# Mutations at the interface of a nanobody with a PIN domain-containing protein

Target, a PIN domain-containing protein: MNYLLDTHTFLWFLEGNENLSDDARFAIENPNNISFISIASIWEIAIKLNLGKLRLDIKLEELKSEILKNGFEILPLDFEHVIGLSNLEAIHKDPFDRIIISQAICEKCIIISRDSNFNLYKNVNLLW

Starting nanobody: QVKLEESGGGSVQAGGSLRLSCAASGHTFSNVAMGWFRQVPGKEREGVARINTYFGLTWYADSVRDRFTISQDNAKNTVYLQMNSLKLEDTAIYYCTLRSRPPGSRRWTDRVWGQGTQVTVSS

This is the structural model for those sequences.
Amino acid sequence: MNYLLDTHTFLWFLEGNENLSDDARFAIENPNNISFISIASIWEIAIKLNLGKLRLDIKLEELKSEILKNGFEILPLDFEHVIGLSNLEAIHKDPFDRIIISQAICEKCIIISRDSNFNLYKNVNLLW
Amino acid sequence: QVKLEESGGGSVQAGGSLRLSCAASGHTFSNVAMGWFRQVPGKEREGVARINTYFGLTWYADSVRDRFTISQDNAKNTVYLQMNSLKLEDTAIYYCTLRSRPPGSRRWTDRVWGQGTQVTVSS
């Protein structure tokens, strides 16, 4: 199974937060699943750190090492993901959510997110 | 085995402050998440606040955001919950919890629960 975590899901995993559903937690914990973190989520985190809206006691370079060490893969931004935005339904307004949705469609990943509005897109599969 | 030692509960008038402490001892993996749930008798436990002691990431329930602050000591084995502007609805038993995660794994351990401490807010 190929999963793509949204930014909130990734942060809740790092925190050890019980707001992850049991299904999300089981999918993330299973070593046979490929779990992606979008570079767009890292970009969003960098913005929040710069604005003081998030605290992180390690450097972003060290966060990359933590992601890879724990068996996540980082999903880069391709031109095809950006093309997909131009045709994406106008349901979400947050550009980070929108590019993550386009990436999931393009890469045929199941999105792990608590946001039930992801179900409103025709070609999105959502786990929660 | 991990043991959690809780302190700092008690009674206070509405608008007042209390500080809870939770000290962990015993074996944990290096990535540790600690925090509090609270329970009103007859209701489900609800999450209050979390801190990951390795990353420094924090989380708060909406009902306590901006009133409660979670922090840790330098040894990273004791966490504190500063509870300001307390309301009647904050009256509950507060349970400290701990989970940890081994290096190179996406699997968090099951929660360890403290014995709970009573917080009572009166008008």
């Amino acid at each position: 199974m190929n999963y793509l975590l949204d930014t909130h899901t990734f942060l809740w995993f790092l925190e050890g937060n019980e707001n992850l559903s049991d299904d999300a937690r089981f999918a993330i914990e299973n070593p046979n699943n490929i779990s992606f973190i979008s570079i767009a989520s890292i970009w969003e985190i960098a913005i929040k750190l710069n604005l003081g809206k998030l605290r992180l006691d390690i450097k972003l370079e060290e966060l990359k090492s933590e992601i890879l060490k724990n068996g996540f893969e980082i999903l880069p931004l391709d031109f095809e993901h950006v093309i997909g935005l131009s045709n994406l339904e106008a349901i979400h307004k947050d550009p980070f959510d929108r590019i993550i949705i386009s990436q999931a469609i393009c890469e045929k990943c199941i999105i792990i997110s608590r946001d039930s509005n992801f179900n409103l897109y025709k070609n999105v599969n959502l786990l929660w | 085995q991990v043991k959690l030692e809780e302190s700092g509960g008690g009674s206070v008038q509405a608008g007042g402050s209390l500080r809870l402490s939770c000290a962990a001892s015993g074996h944990t993996f290096s990535n540790v998440a600690m925090g509090w749930f609270r329970q009103v008798p007859g209701k489900e436990r609800e999450g209050v606040a979390r801190i990951n002691t390795y990353f420094g990431l924090t989380w708060y329930a909406d009902s306590v955001r901006d009133r409660f602050t979670i922090s840790q000591d330098n040894a990273k084995n004791t966490v504190y919950l500063q509870m300001n502007s307390l309301k009647l609805e904050d009256t509950a038993i507060y349970y400290c919890t701990l989970r940890s995660r081994p290096p190179g794994s996406r699997r968090w351990t099951d929660r360890v629960w403290g014995q709970g401490t009573q917080v009572t807010v009166s008008s």

The target site combined hydrophobic residues, including Phe13, Leu14, Leu56 and Ile58, with the acidic Glu15, Glu18, Glu29 and Glu66. The binder engaged it mainly through CDR2 and CDR3. Numbering is sequential along each chain, not by an antibody scheme. All structures and binding changes were computed rather than measured. Each variant was made from, and compared with, the best design so far, called the parent.

## Y54I/L57M/G104L

Binder Tyr54 hydrogen-bonded to target Glu66, Leu57 lay against target Leu14, Glu15, Leu54 and Leu56, and Gly104 grazed the site. The mutations seemed to hurt predicted binding severely. No reliable complex emerged, leaving the cause unclear.

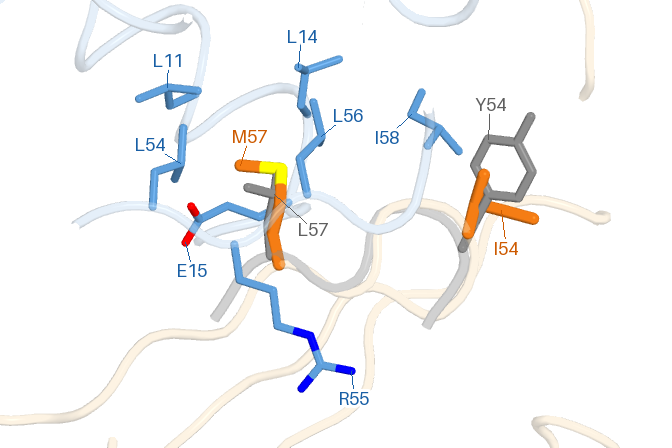
L57M and Y54I near target Leu14, Leu56 and Ile58, with old side chains gray, new ones orange and target residues blue. Dashes in these pictures mark polar contacts in a single prediction; some don't hold up in repeat predictions, and the text doesn't count them.

## R99Y/S105G

In CDR3, Arg99 formed a salt bridge with target Glu18, and the Ser105 backbone bonded to target Asn70. The pair made modelled binding much weaker. Gly105 kept its bond, but salt bridges to target Glu18 and, from binder Arg107, to Glu29 disappeared, perhaps without adequate compensation.

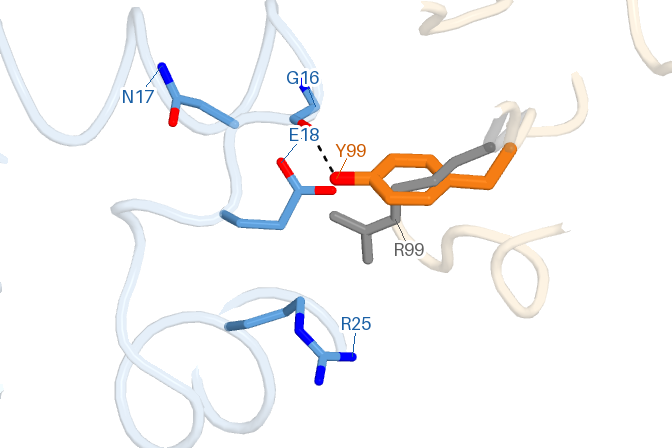
R99Y near target Gly16, Glu18 and Arg25.

## N31L/N52W/R107Y

Binder Asn31 brushed target Leu14, Asn52 bonded to that residue's backbone, and Arg107 paired with target Glu29. Predicted binding was greatly impaired. The binder could not be placed reliably; tryptophan may have been too bulky at 52.

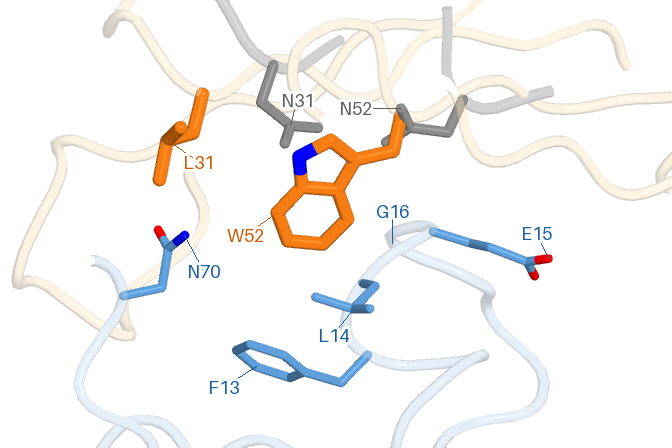
N52W and N31L near target Leu14 and Glu15.

## Y54K/S105T/R111P

Binder Tyr54, Ser105 and Arg111 contacted target Glu66, Asn70 and Glu18, respectively. The variant's computed association was on par with the parent's, and it was not adopted. Thr105 kept the backbone bond, and a salt bridge from Lys54 to target Glu66 possibly offset the one lost at 111.

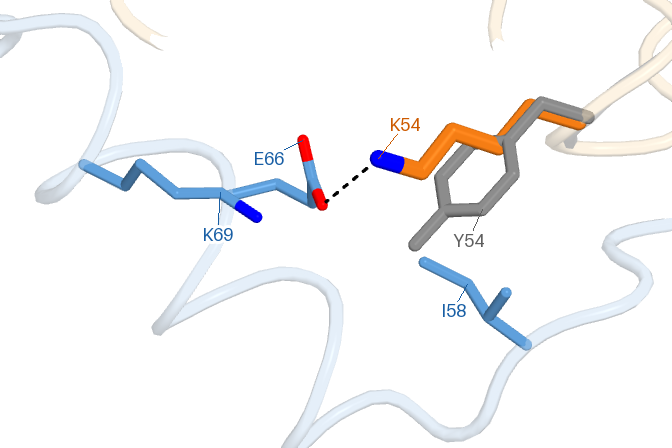
Y54K near target Glu66 and Lys69.

## N52L/R99K

Binder Asn52 and Arg99 bonded to the target backbone at Leu14 and Gly16, respectively. The mutations were predicted to impair binding sharply. No dependable pose resulted, though leucine's inability to form a side-chain hydrogen bond may have contributed.

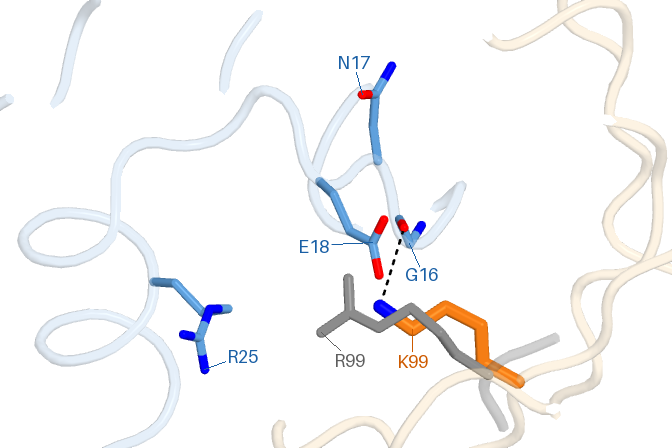
R99K near target Gly16 and Glu18.

## N31A/L57I/R107V

Binder Asn31 was peripheral, Leu57 sat among the target leucines, and Arg107 paired with target Glu29. Expected affinity went down steeply. The complex was too uncertain to show whether the beta-branched replacements fitted poorly.

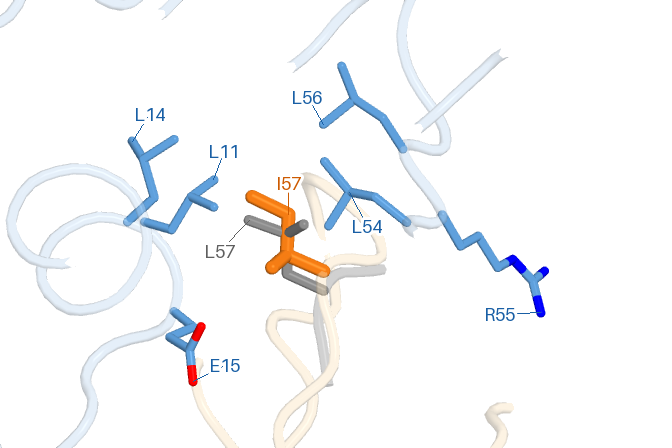
L57I near target Leu14, Leu54 and Leu56.

## R50G/N52Q/R101N

Binder Arg50 paired with target Glu18, Asn52 bonded to target Leu14, and Arg101 touched target Phe13 and Asn70. The variant seemed binding-neutral in the model, and the parent stayed. Gly50 lost contact, Gln52 rested on target Glu15, and Asn101 still bonded to target Asn70, suggesting that neither arginine was essential.

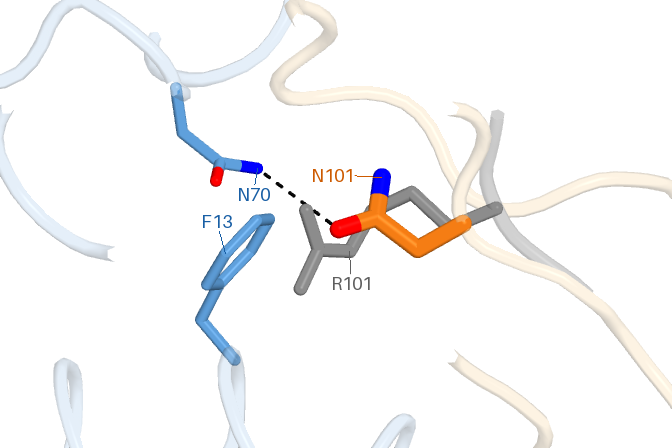
R101N near target Phe13 and Asn70.

## N52A/F55N/L57D

In CDR2, Asn52 bonded to target Leu14, while Phe55 and Leu57 covered target Leu14 and Leu56. The mutations made predicted binding far weaker. No credible pose was found, plausibly because polar side chains suited this hydrophobic patch poorly.

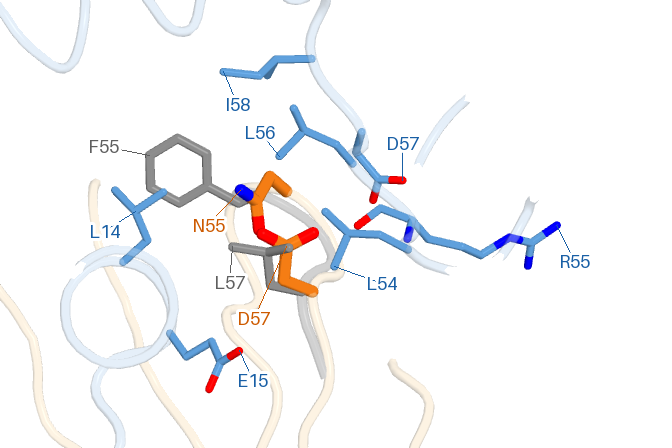
F55N and L57D, laid onto the parent's pose, near target Leu14, Leu56 and Ile58.

## W59T/R106N/R111K

Binder Trp59 touched target Asn17 and Asn19, and Arg111 paired with target Glu18. Binder Arg106 lay against target Phe13, Ile28 and Phe72, bonding to nearby backbone. Modelled binding was preserved, and the parent was retained. Lys111 kept the salt bridge, while Asn106 held only a bond to target Ile28. New hydrogen bonds from Thr59 to target Glu15 and Asn17 may have compensated.

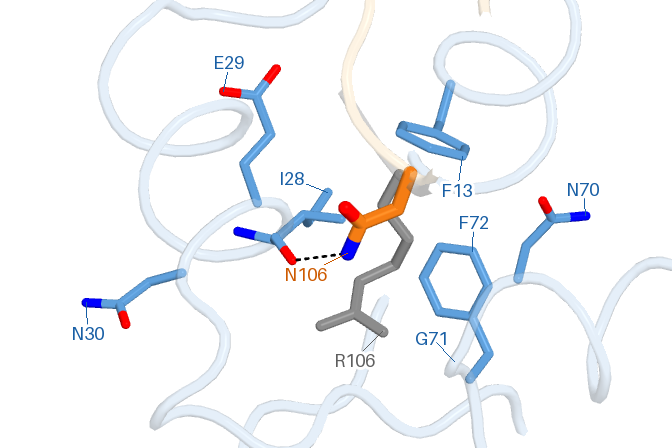
R106N near target Phe13, Ile28 and Phe72.

## F55W/G104Q/R106F

Binder Phe55 covered the hydrophobic patch, Gly104 skimmed target Lys69 and Asn70, and Arg106 bonded to the target backbone. Computed association was strongly disfavored relative to the parent. Trp55 kept the old contacts and Gln104 made no steady ones. Phe106 lost the hydrogen bonds, a likely cost that was apparently not recovered elsewhere.

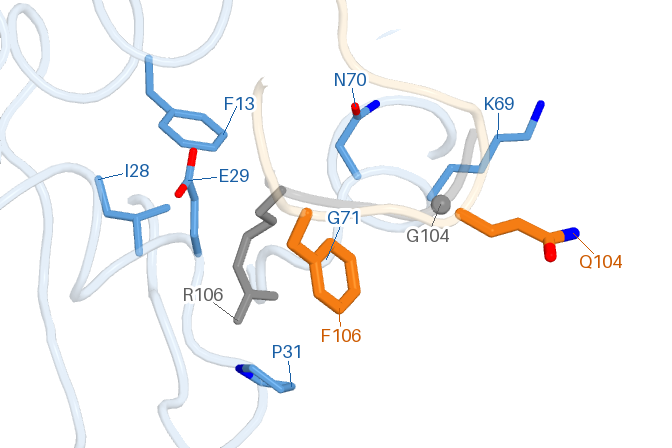
R106F and G104Q near target Glu29, Asn70 and Gly71.

## G56N/W108F

Binder Gly56 lay near target Arg55 and Asp57, while Trp108 pressed against target Phe13 and bonded to its backbone. By prediction, the pair impaired binding heavily. The pose was unresolved, but phenylalanine lacks the indole hydrogen-bond donor, and CDR2 may have needed glycine's flexibility.

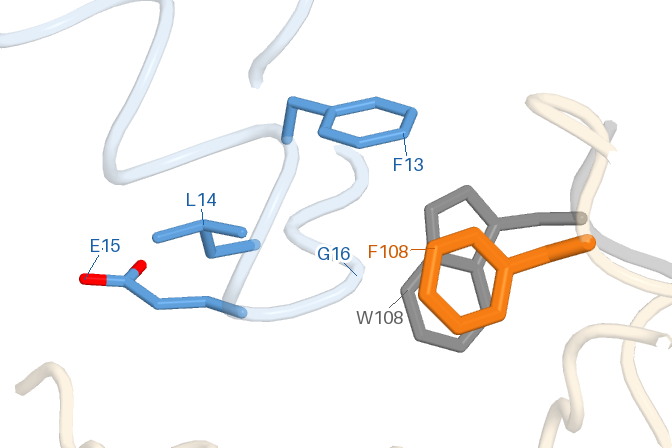
W108F near target Phe13 and Gly16.

## A33L/Y54N

Ala33 in CDR1 touched target Gly16, and binder Tyr54 bonded to target Glu66. Predicted affinity went down. Leu33 met target Glu15, Asn54 lost the bond, and CDR2 shed some packing on target Leu54 and Leu56, suggesting that the loop had been nudged aside.

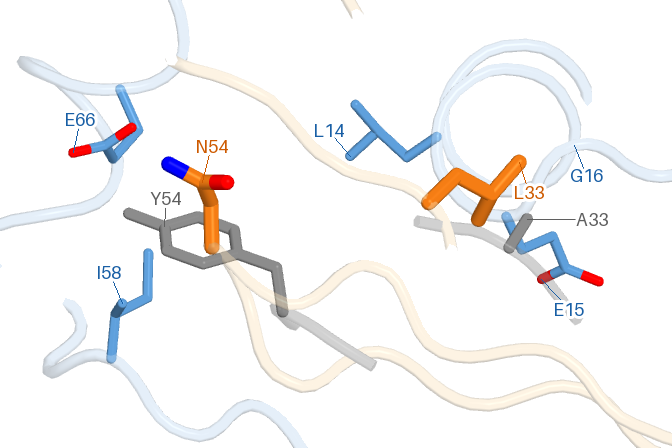
Y54N and A33L near target Glu15, Gly16 and Glu66.

## Y54N/F55L

Binder Tyr54 bonded to target Glu66, and Phe55 contacted target Leu14, Leu56, Ile58 and Glu66. The pair seemed to help modelled binding, and the variant became the parent. Asn54 made little contact, Leu55 kept most of the packing and a backbone bond to target Asp57, and binder Leu57 reached target Leu11. Since the preceding variant shared Y54N, the difference probably reflected a better fit at 55, the smaller residue at 33, or both.

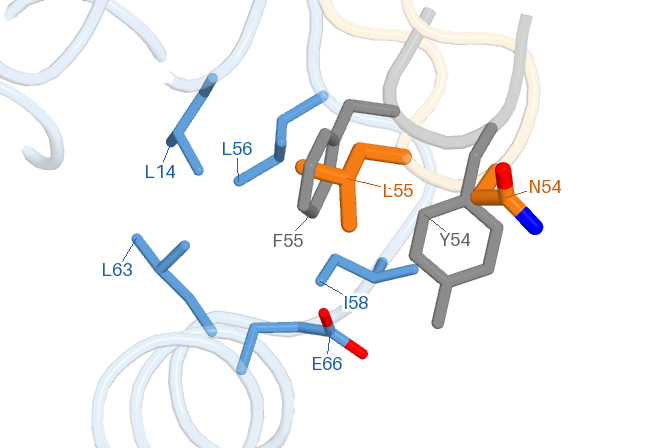
F55L and Y54N near target Leu14, Ile58 and Glu66.

## L55F/L57F/S105D

Binder Leu55 and Leu57 both touched target Leu14, and Ser105 lightly contacted target Asn70. Predicted binding was severely impaired. No trustworthy complex formed; the aromatic rings may have crowded the patch, or aspartate may have suited the acidic site poorly.

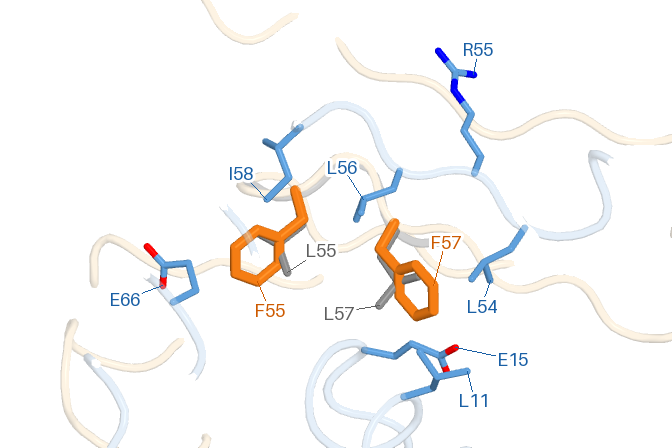
L57F and L55F near target Leu11, Leu56 and Ile58.

## R99N/R101L/R111P

In CDR3, Arg99 bonded to target Gly16, Arg101 contacted target Phe13 and Asn70, and Arg111 paired with target Glu18. Computed association was favored over the parent's, and all three mutations were carried forward. Asn99 and Pro111 made little or no contact, while Leu101 lay against target Phe13. Nonpolar packing there may have outweighed the lost polar bonds, but the contacts did not clearly explain the gain.

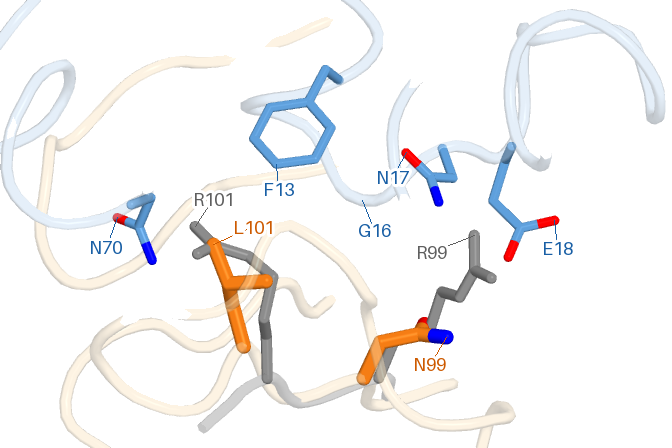
R99N and R101L near target Phe13, Gly16 and Asn70.

## N54K/P102I/S105T

Binder Asn54 scarcely reached target Ile58 and Glu66, and the Pro102 and Ser105 backbones bonded to target Asn70. The mutations were predicted to improve binding, and the variant became the parent. Thr105 kept its bond and Ile102 did not. Lys54 formed a salt bridge with target Glu66, a plausible contributor, although Y54K had earlier been part of a neutral combination.

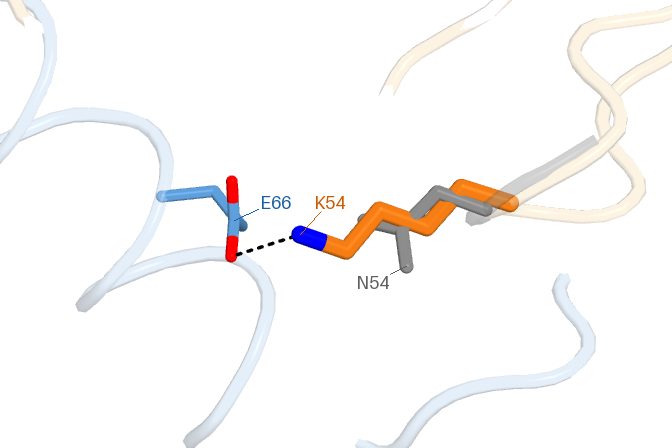
N54K beside target Glu66.

## N99P/G104T/R106S

Binder Asn99 and Gly104 were marginal contacts, whereas Arg106 bonded to the target backbone at Ile28, Asn30, Asn33 and Gly71. Expected affinity fell sharply. Placement was uncertain; serine was probably too short for that network, and proline may have distorted CDR3.

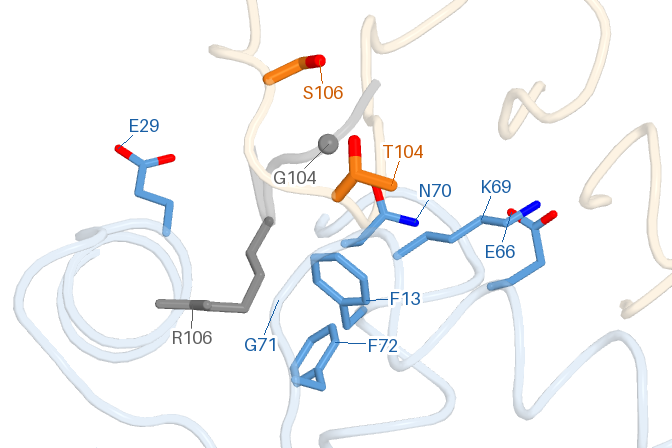
R106S and G104T, laid onto the parent's pose, near target Phe13, Asn70 and Gly71.

## G56Y/N99H/R106E

Binder Gly56 and Asn99 only grazed the target, while Arg106 held its hydrogen-bond network. The mutations seemed to hurt predicted binding greatly. No convincing pose remained, perhaps partly because glutamate could not donate those bonds and brought negative charge near target Glu29.

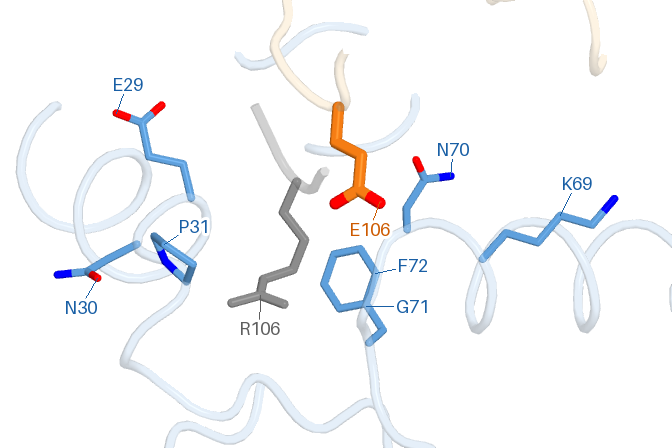
R106E, laid onto the parent's pose, near target Glu29, Asn30 and Gly71.

## Y54K/F55L/R99N/R101L/P102I/S105T/R111P

The best design combined these mutations: QVKLEESGGGSVQAGGSLRLSCAASGHTFSNVAMGWFRQVPGKEREGVARINTKLGLTWYADSVRDRFTISQDNAKNTVYLQMNSLKLEDTAIYYCTLNSLIPGTRRWTDPVWGQGTQVTVSS

Its interface was modelled with confidence, and its predicted binding was far better than that of the starting nanobody.

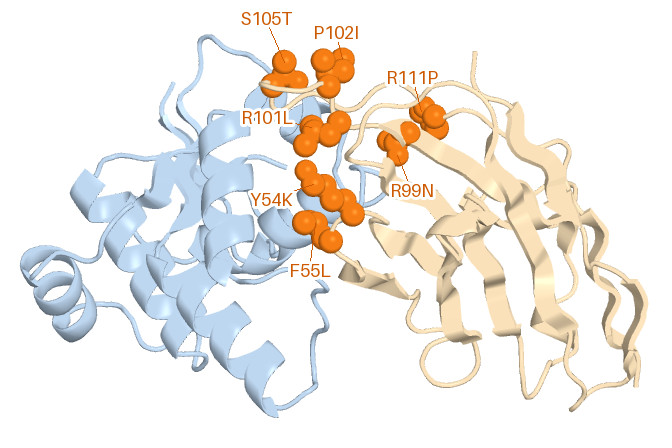
The final complex, with the target pale blue, the binder pale orange and side chains that differ from the start as orange spheres.

In CDR2, the predictions favored leucines at 55 and 57 on the hydrophobic patch around target Leu14, an amide side chain at 52, and lysine at 54 opposite target Glu66. In CDR3, they favored Leu101 and Trp108 against target Phe13, Arg106 donating hydrogen bonds to the target backbone, and Arg107 lying on target Glu29. Salt bridges to target Glu18 appeared dispensable.

The predictions argued against replacing binder Gly56, Leu57, Arg107 or Trp108, or making position 52 nonpolar. Loss of binder Arg106 was tolerated only as asparagine alongside W59T/R111K. Because every variant carried several mutations, these preferences for individual positions remain inferences.